Substitutions in a minibinder against a bacterial YlxR domain

The target is a bacterial YlxR domain-containing protein, with this sequence: MEPVRTCVGCRTRAPRSSLLRIVARDGALVIDEKAVLPGRGAWVHDTDRCVSTALQRRAFGRALRVATPLDTAALDARTTRESLQRNG

The starting binder was a three-helix design of 94 residues: DEEEEDEEEEGNYSKDSIKEEHKEKIESFKWLVSEYKKNRNNPKLRKNFKIDAKDYKRMFKRYRRVAKRLGLNDIAKDFKKALKLVRKLLKKLQ

Predicted complex (target, then binder):
């Protein structure tokens, strides 16, 4: 059976294939699209709600065991509210 | 703000999944407490510790309720103990 992970945004369990893997690199959150990057990962639904909730609650840092601030720009850009200005 | 559990999705936890979450989240909270003790004089991190502790408070309240509903009384008691500790941490962060 496919592995299950907990989404750090909504805290529901979901198949790993349905979630984004996020890792920390050089003080920044990085989207691991193919789930191949080494190290500890955090998992989140690829939705504005789940990503925003996880960011607001600082869930990525705890899941990744990083206490210092992490740069969230990659997640802001991917699920971005600013994309509304281009797509409408 | 944040105190209400009603707006959060109900989780799809089984006995096995809540046991996994209990193990993971207690270890994660211990990690946070250790980081707080190392960095309690760093004002840049103090706000972050407060946000983190508030989220643990919400999470432990929810998990305790789920564990009680599933009849996992020892786990529910451990979440109650963890709640007491996170409330104590929040008082120190205020």
């Amino acid at each position: 059976m496919e592995p299950v992970r907990t989404c750090v945004g909504c805290r529901t369990r979901a198949p790993r294939s349905s979630l984004l893997r996020i890792v920390a690199r050089d003080g920044a959150l990085v989207i691991d699209e193919k789930a191949v990057l080494p190290g500890r990962g955090a998992w989140v639904h690829d939705t504005d709600r789940c990503v925003s909730t996880a960011l607001q609650r600082r869930a990525f840092g705890r899941a990744l065991r990083v206490a210092t601030p992490l740069d969230t720009a990659a997640l802001d850009a991917r699920t971005t509210r600013e994309s509304l200005q281009r797509n409408g | 703000d944040e105190e209400e559990e009603d707006e959060e999705e109900e989780g799809n936890y089984s006995k096995d999944s809540i046991k996994e979450e209990h193990k993971e989240k207690i270890e994660s909270f211990k990690w946070l407490v250790s980081e707080y003790k190392k960095n309690r004089n760093n004002p840049k991190l103090r706000k972050n510790f407060k946000i983190d502790a508030k989220d643990y408070k919400r999470m432990f309240k929810r998990y305790r309720r789920v564990a009680k509903r599933l009849g996992l009384n020892d786990i529910a008691k451990d979440f109650k103990k963890a709640l007491k500790l996170v409330r104590k941490l929040l008082k120190k962060l205020q």

The site was rich in arginine. On one side, the target's Thr6, Arg11 and Arg13 faced the binder's first helix and the start of its second. On the other, the target's Arg57, Arg58, Arg62 and a loop beginning at Arg65 met the second and third helices. There the binder's Asp52 and Asp55 formed salt bridges, and its Trp31 lay against the loop.

All structures here were modeled, and every verdict on binding is a computed prediction rather than a measurement. Each step altered the best design so far and was compared with it. Substitutions are always in the binder, and any arginine I name is the target's unless stated otherwise.

The first step, N48W with I51V in the third helix, made predicted binding much weaker. The binder's Asn48 had rested against Arg58, and its Ile51 against Arg57 and Arg58. The variant had no reliable pose. A bulky tryptophan may have crowded the site, or the shorter valine may have left a gap, but the two effects could not be separated.

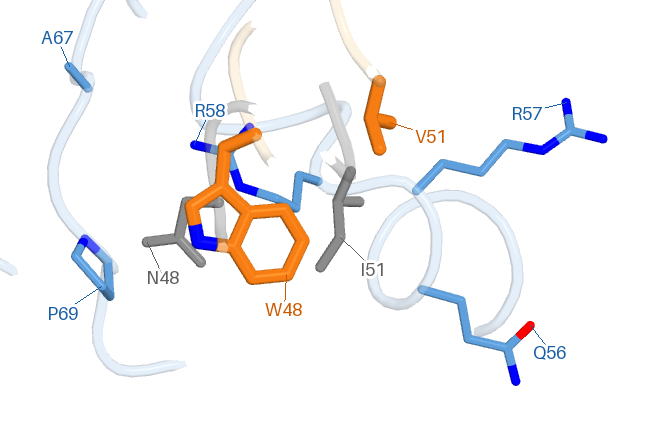
N48W and I51V near the target's Gln56, Arg57, Arg58, Ala67 and Pro69, with old side chains gray, new ones orange and target residues blue. Throughout, dashed lines are the polar contacts of just the one model drawn; some don't hold up in repeat predictions, and the text doesn't count them.

The predicted effect of Y56M, in the same helix, was much weaker binding. The binder's Tyr56 had lain against Arg62, and with methionine the complex could not be modeled with confidence. An aromatic ring offers arginine's charged group a flat face, which a flexible methionine probably could not replace.

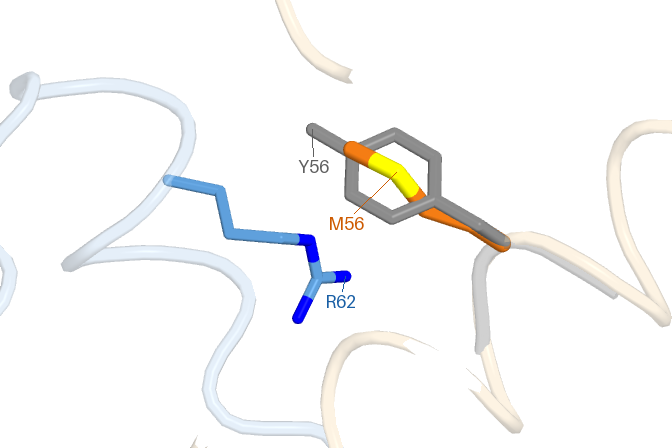
Y56M laid onto the earlier design's pose, beside the target's Arg62.

With E7D in the first helix, recognition of the target was expected to continue unaltered. Neither acid held a steady target contact. The binder's Asn12 gained contact with Arg13 while its Glu8 lost salt bridges to Arg11 and Arg57, suggesting that those bridges were dispensable.

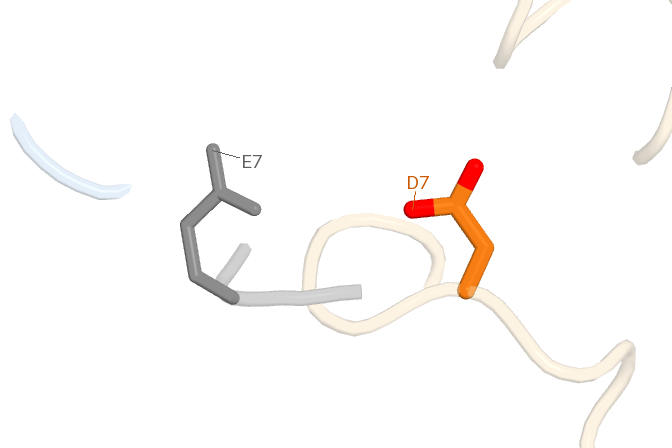
E7D, with the old binder laid onto the new pose.

As I read the prediction, E10Q was a non-event for binding. This first-helix glutamate had no lasting contact, and glutamine only grazed the target's Thr12, so the charge seemed to matter little.

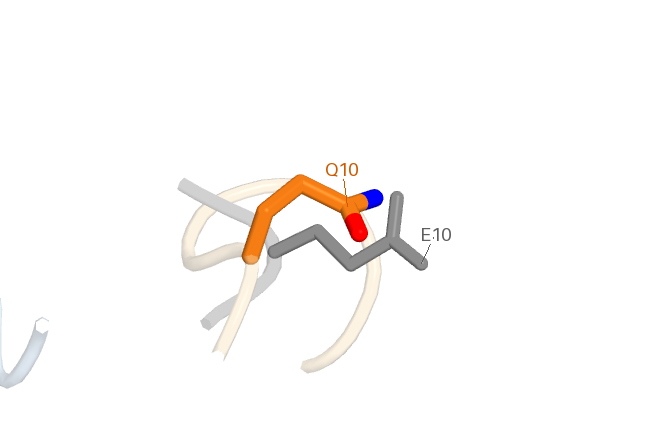
A close-up of E10Q.

E7K with E9A made predicted binding stronger, and both were carried forward. Position 7 still held no steady contact, while the new Ala9 just brushed the target's Arg11 and Thr12. The binder's Asn12 and Glu8 shifted as they had with E7D, so those shifts did not explain the gain. Easing repulsion within the very acidic first helix may have helped, though neither substitution can be credited alone.

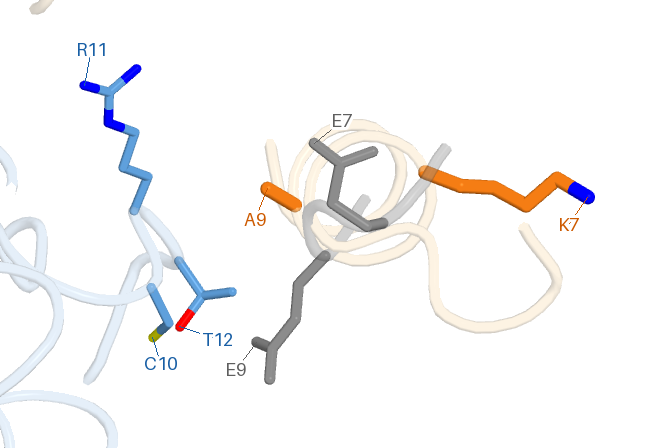
E9A and E7K near the target's Cys10, Arg11 and Thr12, with the old binder laid onto the new pose.

The likely effect of K25Q in the second helix was stronger binding, according to the model, and it was kept. Neither side chain held on to the target. Elsewhere, the binder's Asp52 settled against Arg58 and its Asp55 against Arg57. The binder's own Arg58 also met Arg57 and moved away from the like charge of Arg11. Shedding a positive charge could suit so basic a site, but any benefit was indirect.

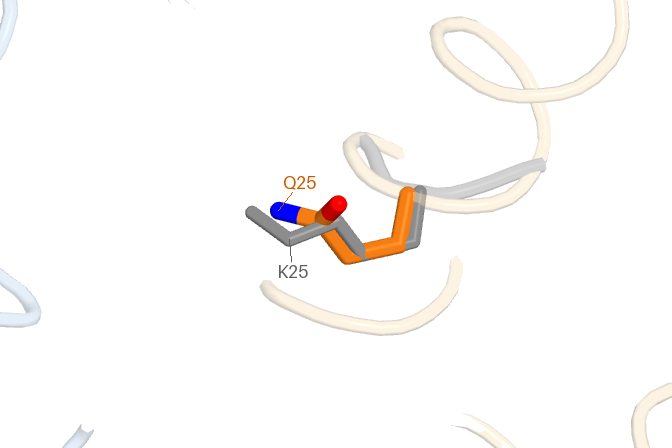
A close-up of K25Q.

After D1V, predicted recognition stayed about the same. Neither aspartate nor valine at the binder's tip made a persistent contact with the target.

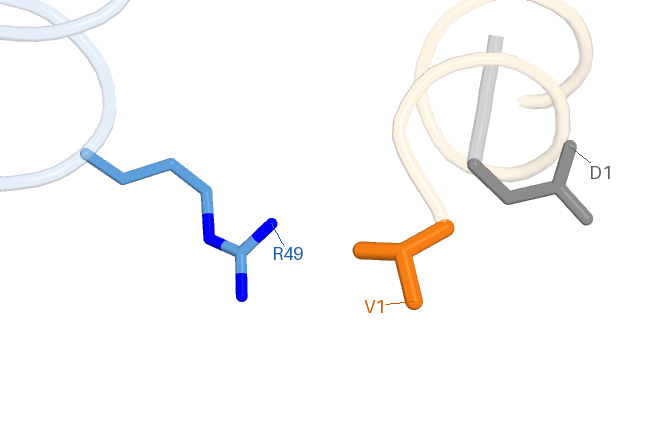
D1V with the target's Arg49.

I read K47N with Y56Q as a predicted loss for binding. Position 47 stayed clear of the target, while the new Gln56 replaced the ring's contact with a hydrogen bond to Arg62. The binder's Ser28 switched its hydrogen bond from Arg65 to Arg62, and its Leu45 and Asn48 let go of the target's Thr68 and Ala67. Together with Y56M, this suggested that the ring mattered, though K47N may have contributed.

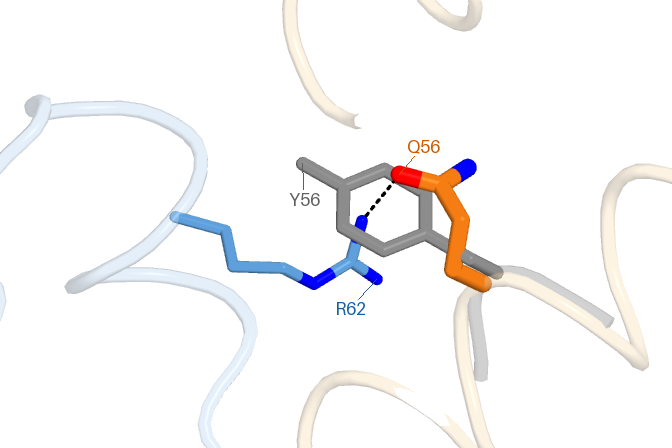
Y56Q beside the target's Arg62.

E21K with Y63M made modeled binding weaker. The binder's Glu21, in the second helix, had hydrogen-bonded to the target's Thr6, which lysine hardly reached. The binder's Tyr13 lost its bond to the Arg11 backbone, and Asp52 slipped from Arg58. Lysine may have been unwelcome near the arginines. Position 63 had no steady target contact either way, but losing its ring could have disturbed the binder's fold.

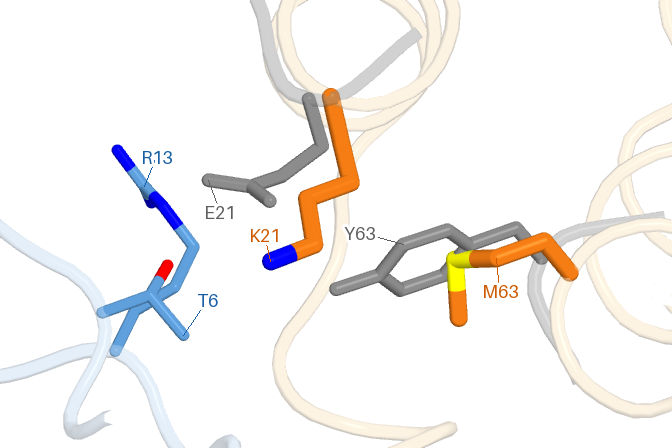
E21K and Y63M, with the target's Thr6 and Arg13.

The computed effect of N12Q with L45K was much weaker binding. The binder's longer Gln12 still touched the target's Thr12 but lost asparagine's hydrogen bond to the Arg13 backbone. In the third helix, Lys45 gave up leucine's contact with the target's Thr68, and Asn48 lost its bond to the target's Ala67. Both ends of the interface lost contacts, leaving the blame unresolved.

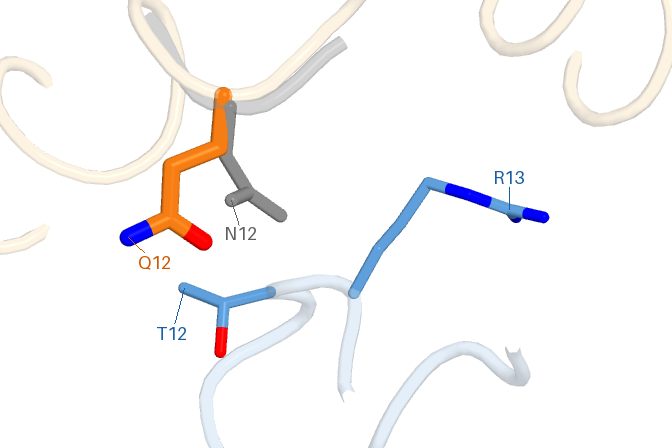
N12Q beside the target's Thr12 and Arg13.

With N48E, recognition was predicted to deteriorate sharply. The binder's Asn48 had touched Arg58 and hydrogen-bonded to the backbone of the target's Ala67. Glutamate instead met the target's Arg58 and Pro69, with a backbone hydrogen bond to Arg58 but no salt bridge, and Asp52 lost its close fit against that arginine. An acid might look ideal here, but a compact, neutral amide apparently fitted better, consistent with the earlier tryptophan variant.

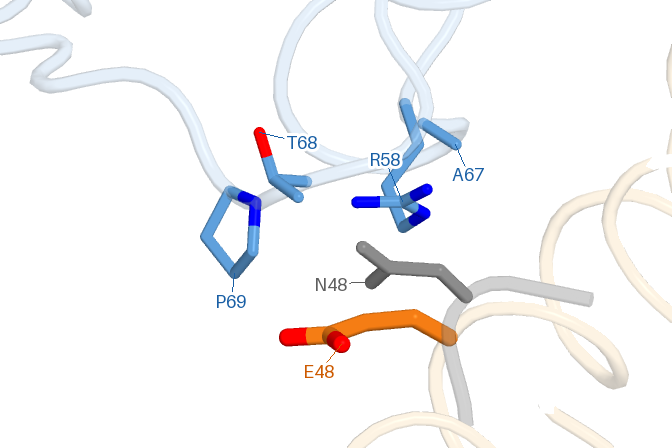
N48E among the target's Arg58, Ala67, Thr68 and Pro69.

To my eye, the model showed Y13H with E24D as neutral for binding. In the binder's first connecting loop, histidine preserved tyrosine's bond to the Arg11 backbone and its contact with Arg13. The shorter Asp24 lost glutamate's salt bridge to Arg65, while the binder's Ala9 moved against Arg11. That bridge seemed expendable in this pairing.

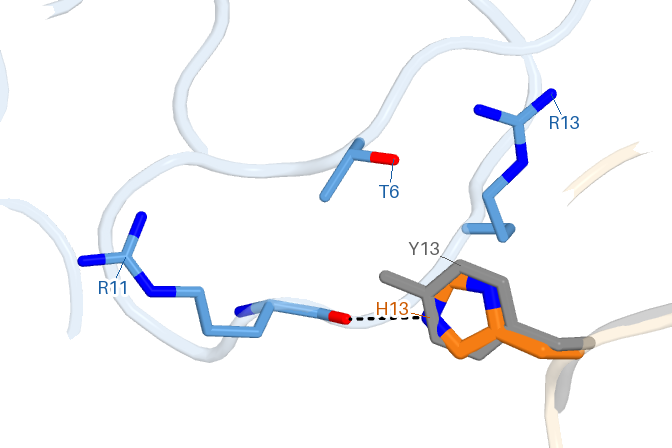
Y13H near the target's Thr6, Arg11 and Arg13.

N12T made predicted binding no different. Threonine kept the hydrogen bond to the Arg13 backbone and leaned on that arginine instead of the target's Thr12. The binder's Ser17 gained a bond to Arg13, perhaps offsetting the contacts that Asn48 lost with the target's Ala67 and Asp52 with Arg58. A short polar residue appeared sufficient.

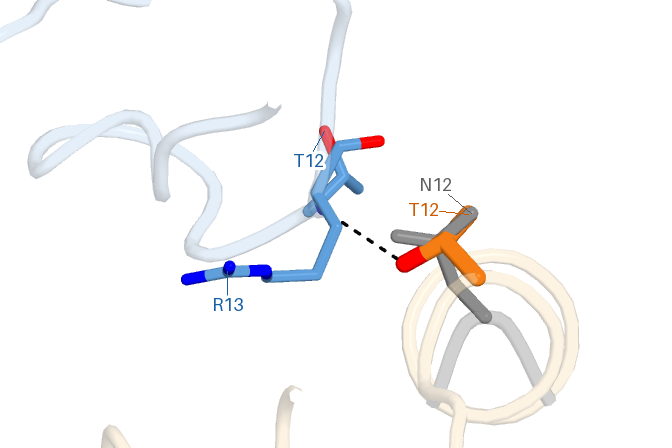
N12T beside the target's Thr12 and Arg13.

The expected effect of E21P was neither stronger nor weaker binding. Proline traded the hydrogen bond to the target's Thr6 for contact with Arg13, and the binder's Ser17, Ser28 and Leu45 each lost a contact. Losing the Thr6 bond was therefore unlikely to explain the earlier result with E21K and Y63M.

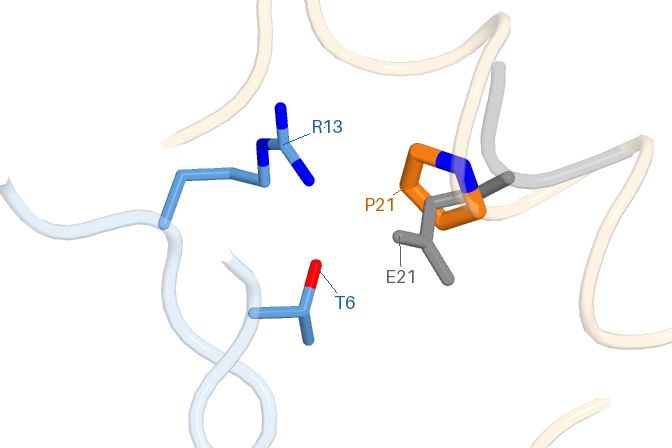
E21P near the target's Thr6 and Arg13.

Given E5A, modeled recognition carried on much as before. Alanine gave up a salt bridge to Arg49 and scarcely reached it, so another first-helix acid looked optional.

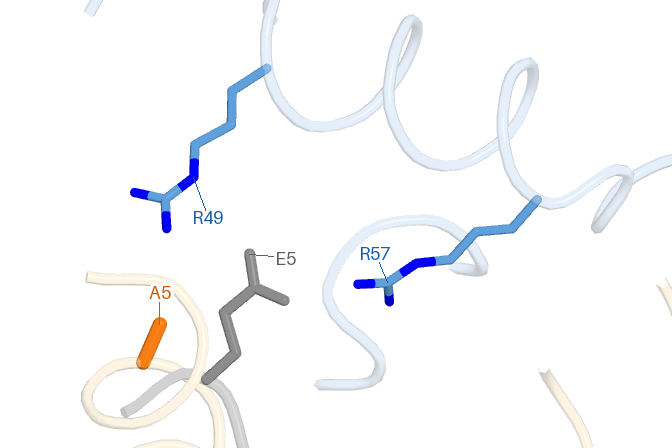
E5A with the target's Arg49 and Arg57.

I took E21N with E27Y as a large predicted loss for binding. The binder's Glu21 had bonded to the target's Thr6 and its Glu27 had skimmed Arg65, but the variant yielded no trustworthy pose. Since position 21 had tolerated proline, I suspected the tyrosine, although it was never tried alone.

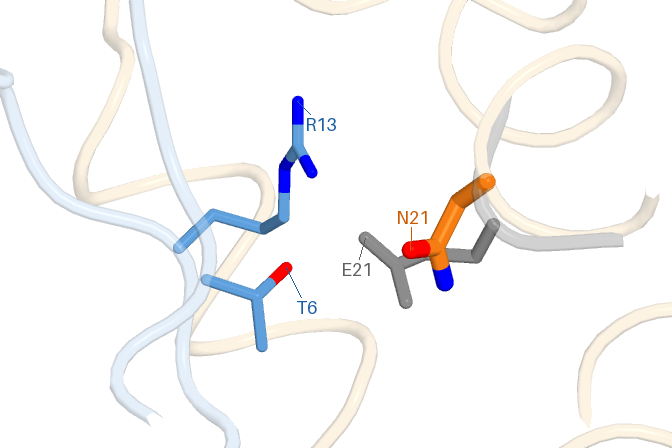
E21N laid onto the earlier design's pose, near the target's Thr6 and Arg13.

E27V, in the second helix, made computed binding weaker. Valine skimmed Arg65 just as glutamate had, yet the binder's Leu45, Asn48 and Asp52 lost contacts with the target's Thr68, Ala67 and Arg58. Glutamate may have supplied longer-range attraction or supported the helix better, and either would fit the tyrosine variant too.

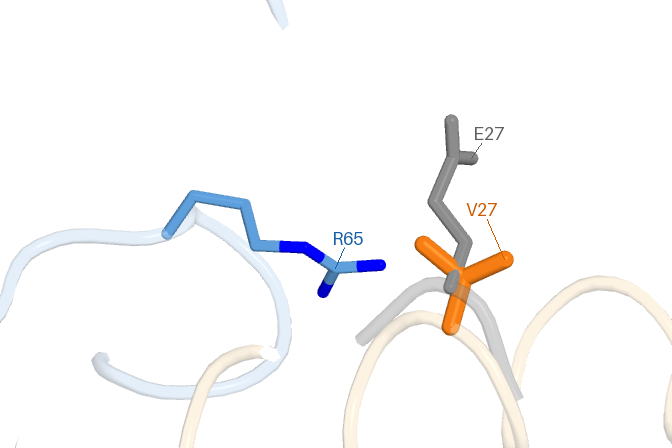
E27V beside the target's Arg65.

The predicted effect of S28I was stronger binding, and it joined the best design so far. Serine had hydrogen-bonded to Arg65, whereas isoleucine nestled against both Arg62 and Arg65. The binder's Glu24 gained a salt bridge to Arg11, and Glu21 released the target's Thr6. Arginine has a long hydrocarbon stem beneath its charge, and covering two such stems plausibly outweighed one hydrogen bond.

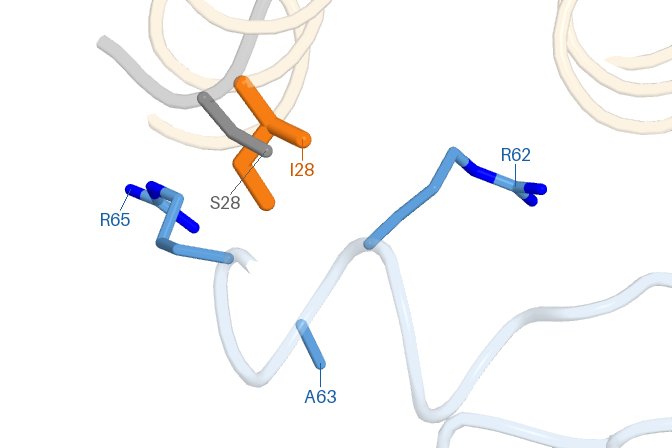
S28I beside the target's Arg62, Ala63 and Arg65.

With R58P, recognition was expected to stay about level. The binder's Arg58 had pressed against the target's Arg57 despite their like charges, and proline made no steady contact. Relief from repulsion may have been canceled by lost contact or strain in the third helix.

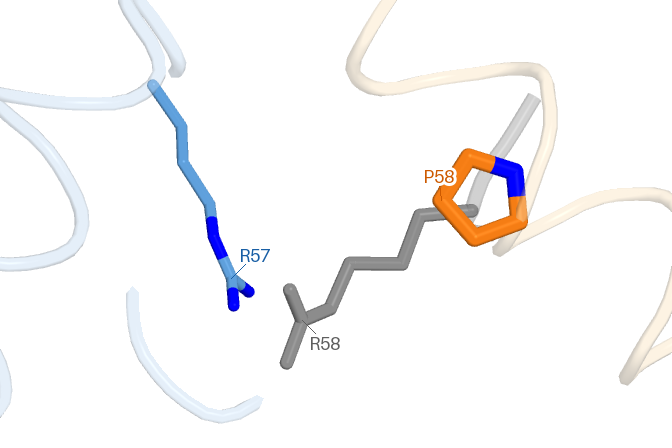
R58P near the target's Arg57.

The best design overall carried E7K, E9A, K25Q and S28I. It had a confidently modeled interface and was predicted to bind far better than the start. Its sequence was: DEEEEDKEAEGNYSKDSIKEEHKEQIEIFKWLVSEYKKNRNNPKLRKNFKIDAKDYKRMFKRYRRVAKRLGLNDIAKDFKKALKLVRKLLKKLQ

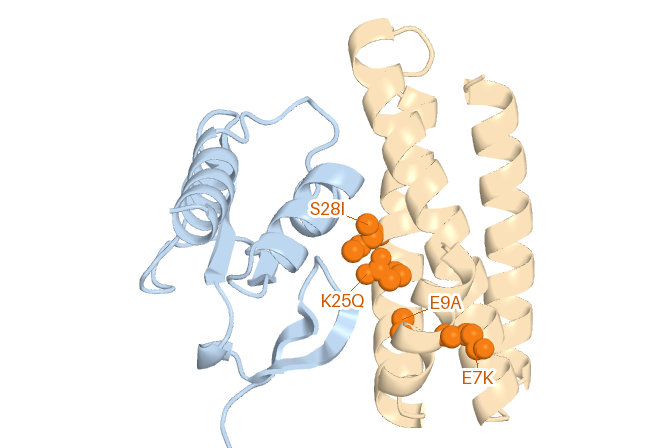
The final complex, with the target pale blue, the binder pale orange and the side chains that differ from the start as orange spheres.

The predictions favored a binder that covered this target's arginines as well as pairing with their charges. That meant a hydrophobic isoleucine at position 28 against Arg62 and Arg65, an aromatic ring at 56 against Arg62, and a small neutral amide at 48 between the target's Arg58 and Ala67. The binder's Trp31 lay along the target's loop, Asp52 bridged to Arg58 and Arg62, and Asp55 to Arg57 and Arg62, though these three were never varied. Its Leu45 and Ile51 added nonpolar contacts, but were changed only in pairs.

Toward the edge, the predictions accepted asparagine or threonine at 12 and tyrosine or histidine at 13, and preferred glutamate at 27 and glutamine over lysine at 25. Glu21 and Glu24 ended up bridging to Arg11, though both had tolerated replacement earlier, as had several first-helix acids. The changes to avoid were removing the ring at 56, placing an acid or probably a bulky residue at 48, and swapping the acid at 27 for a hydrophobic side chain.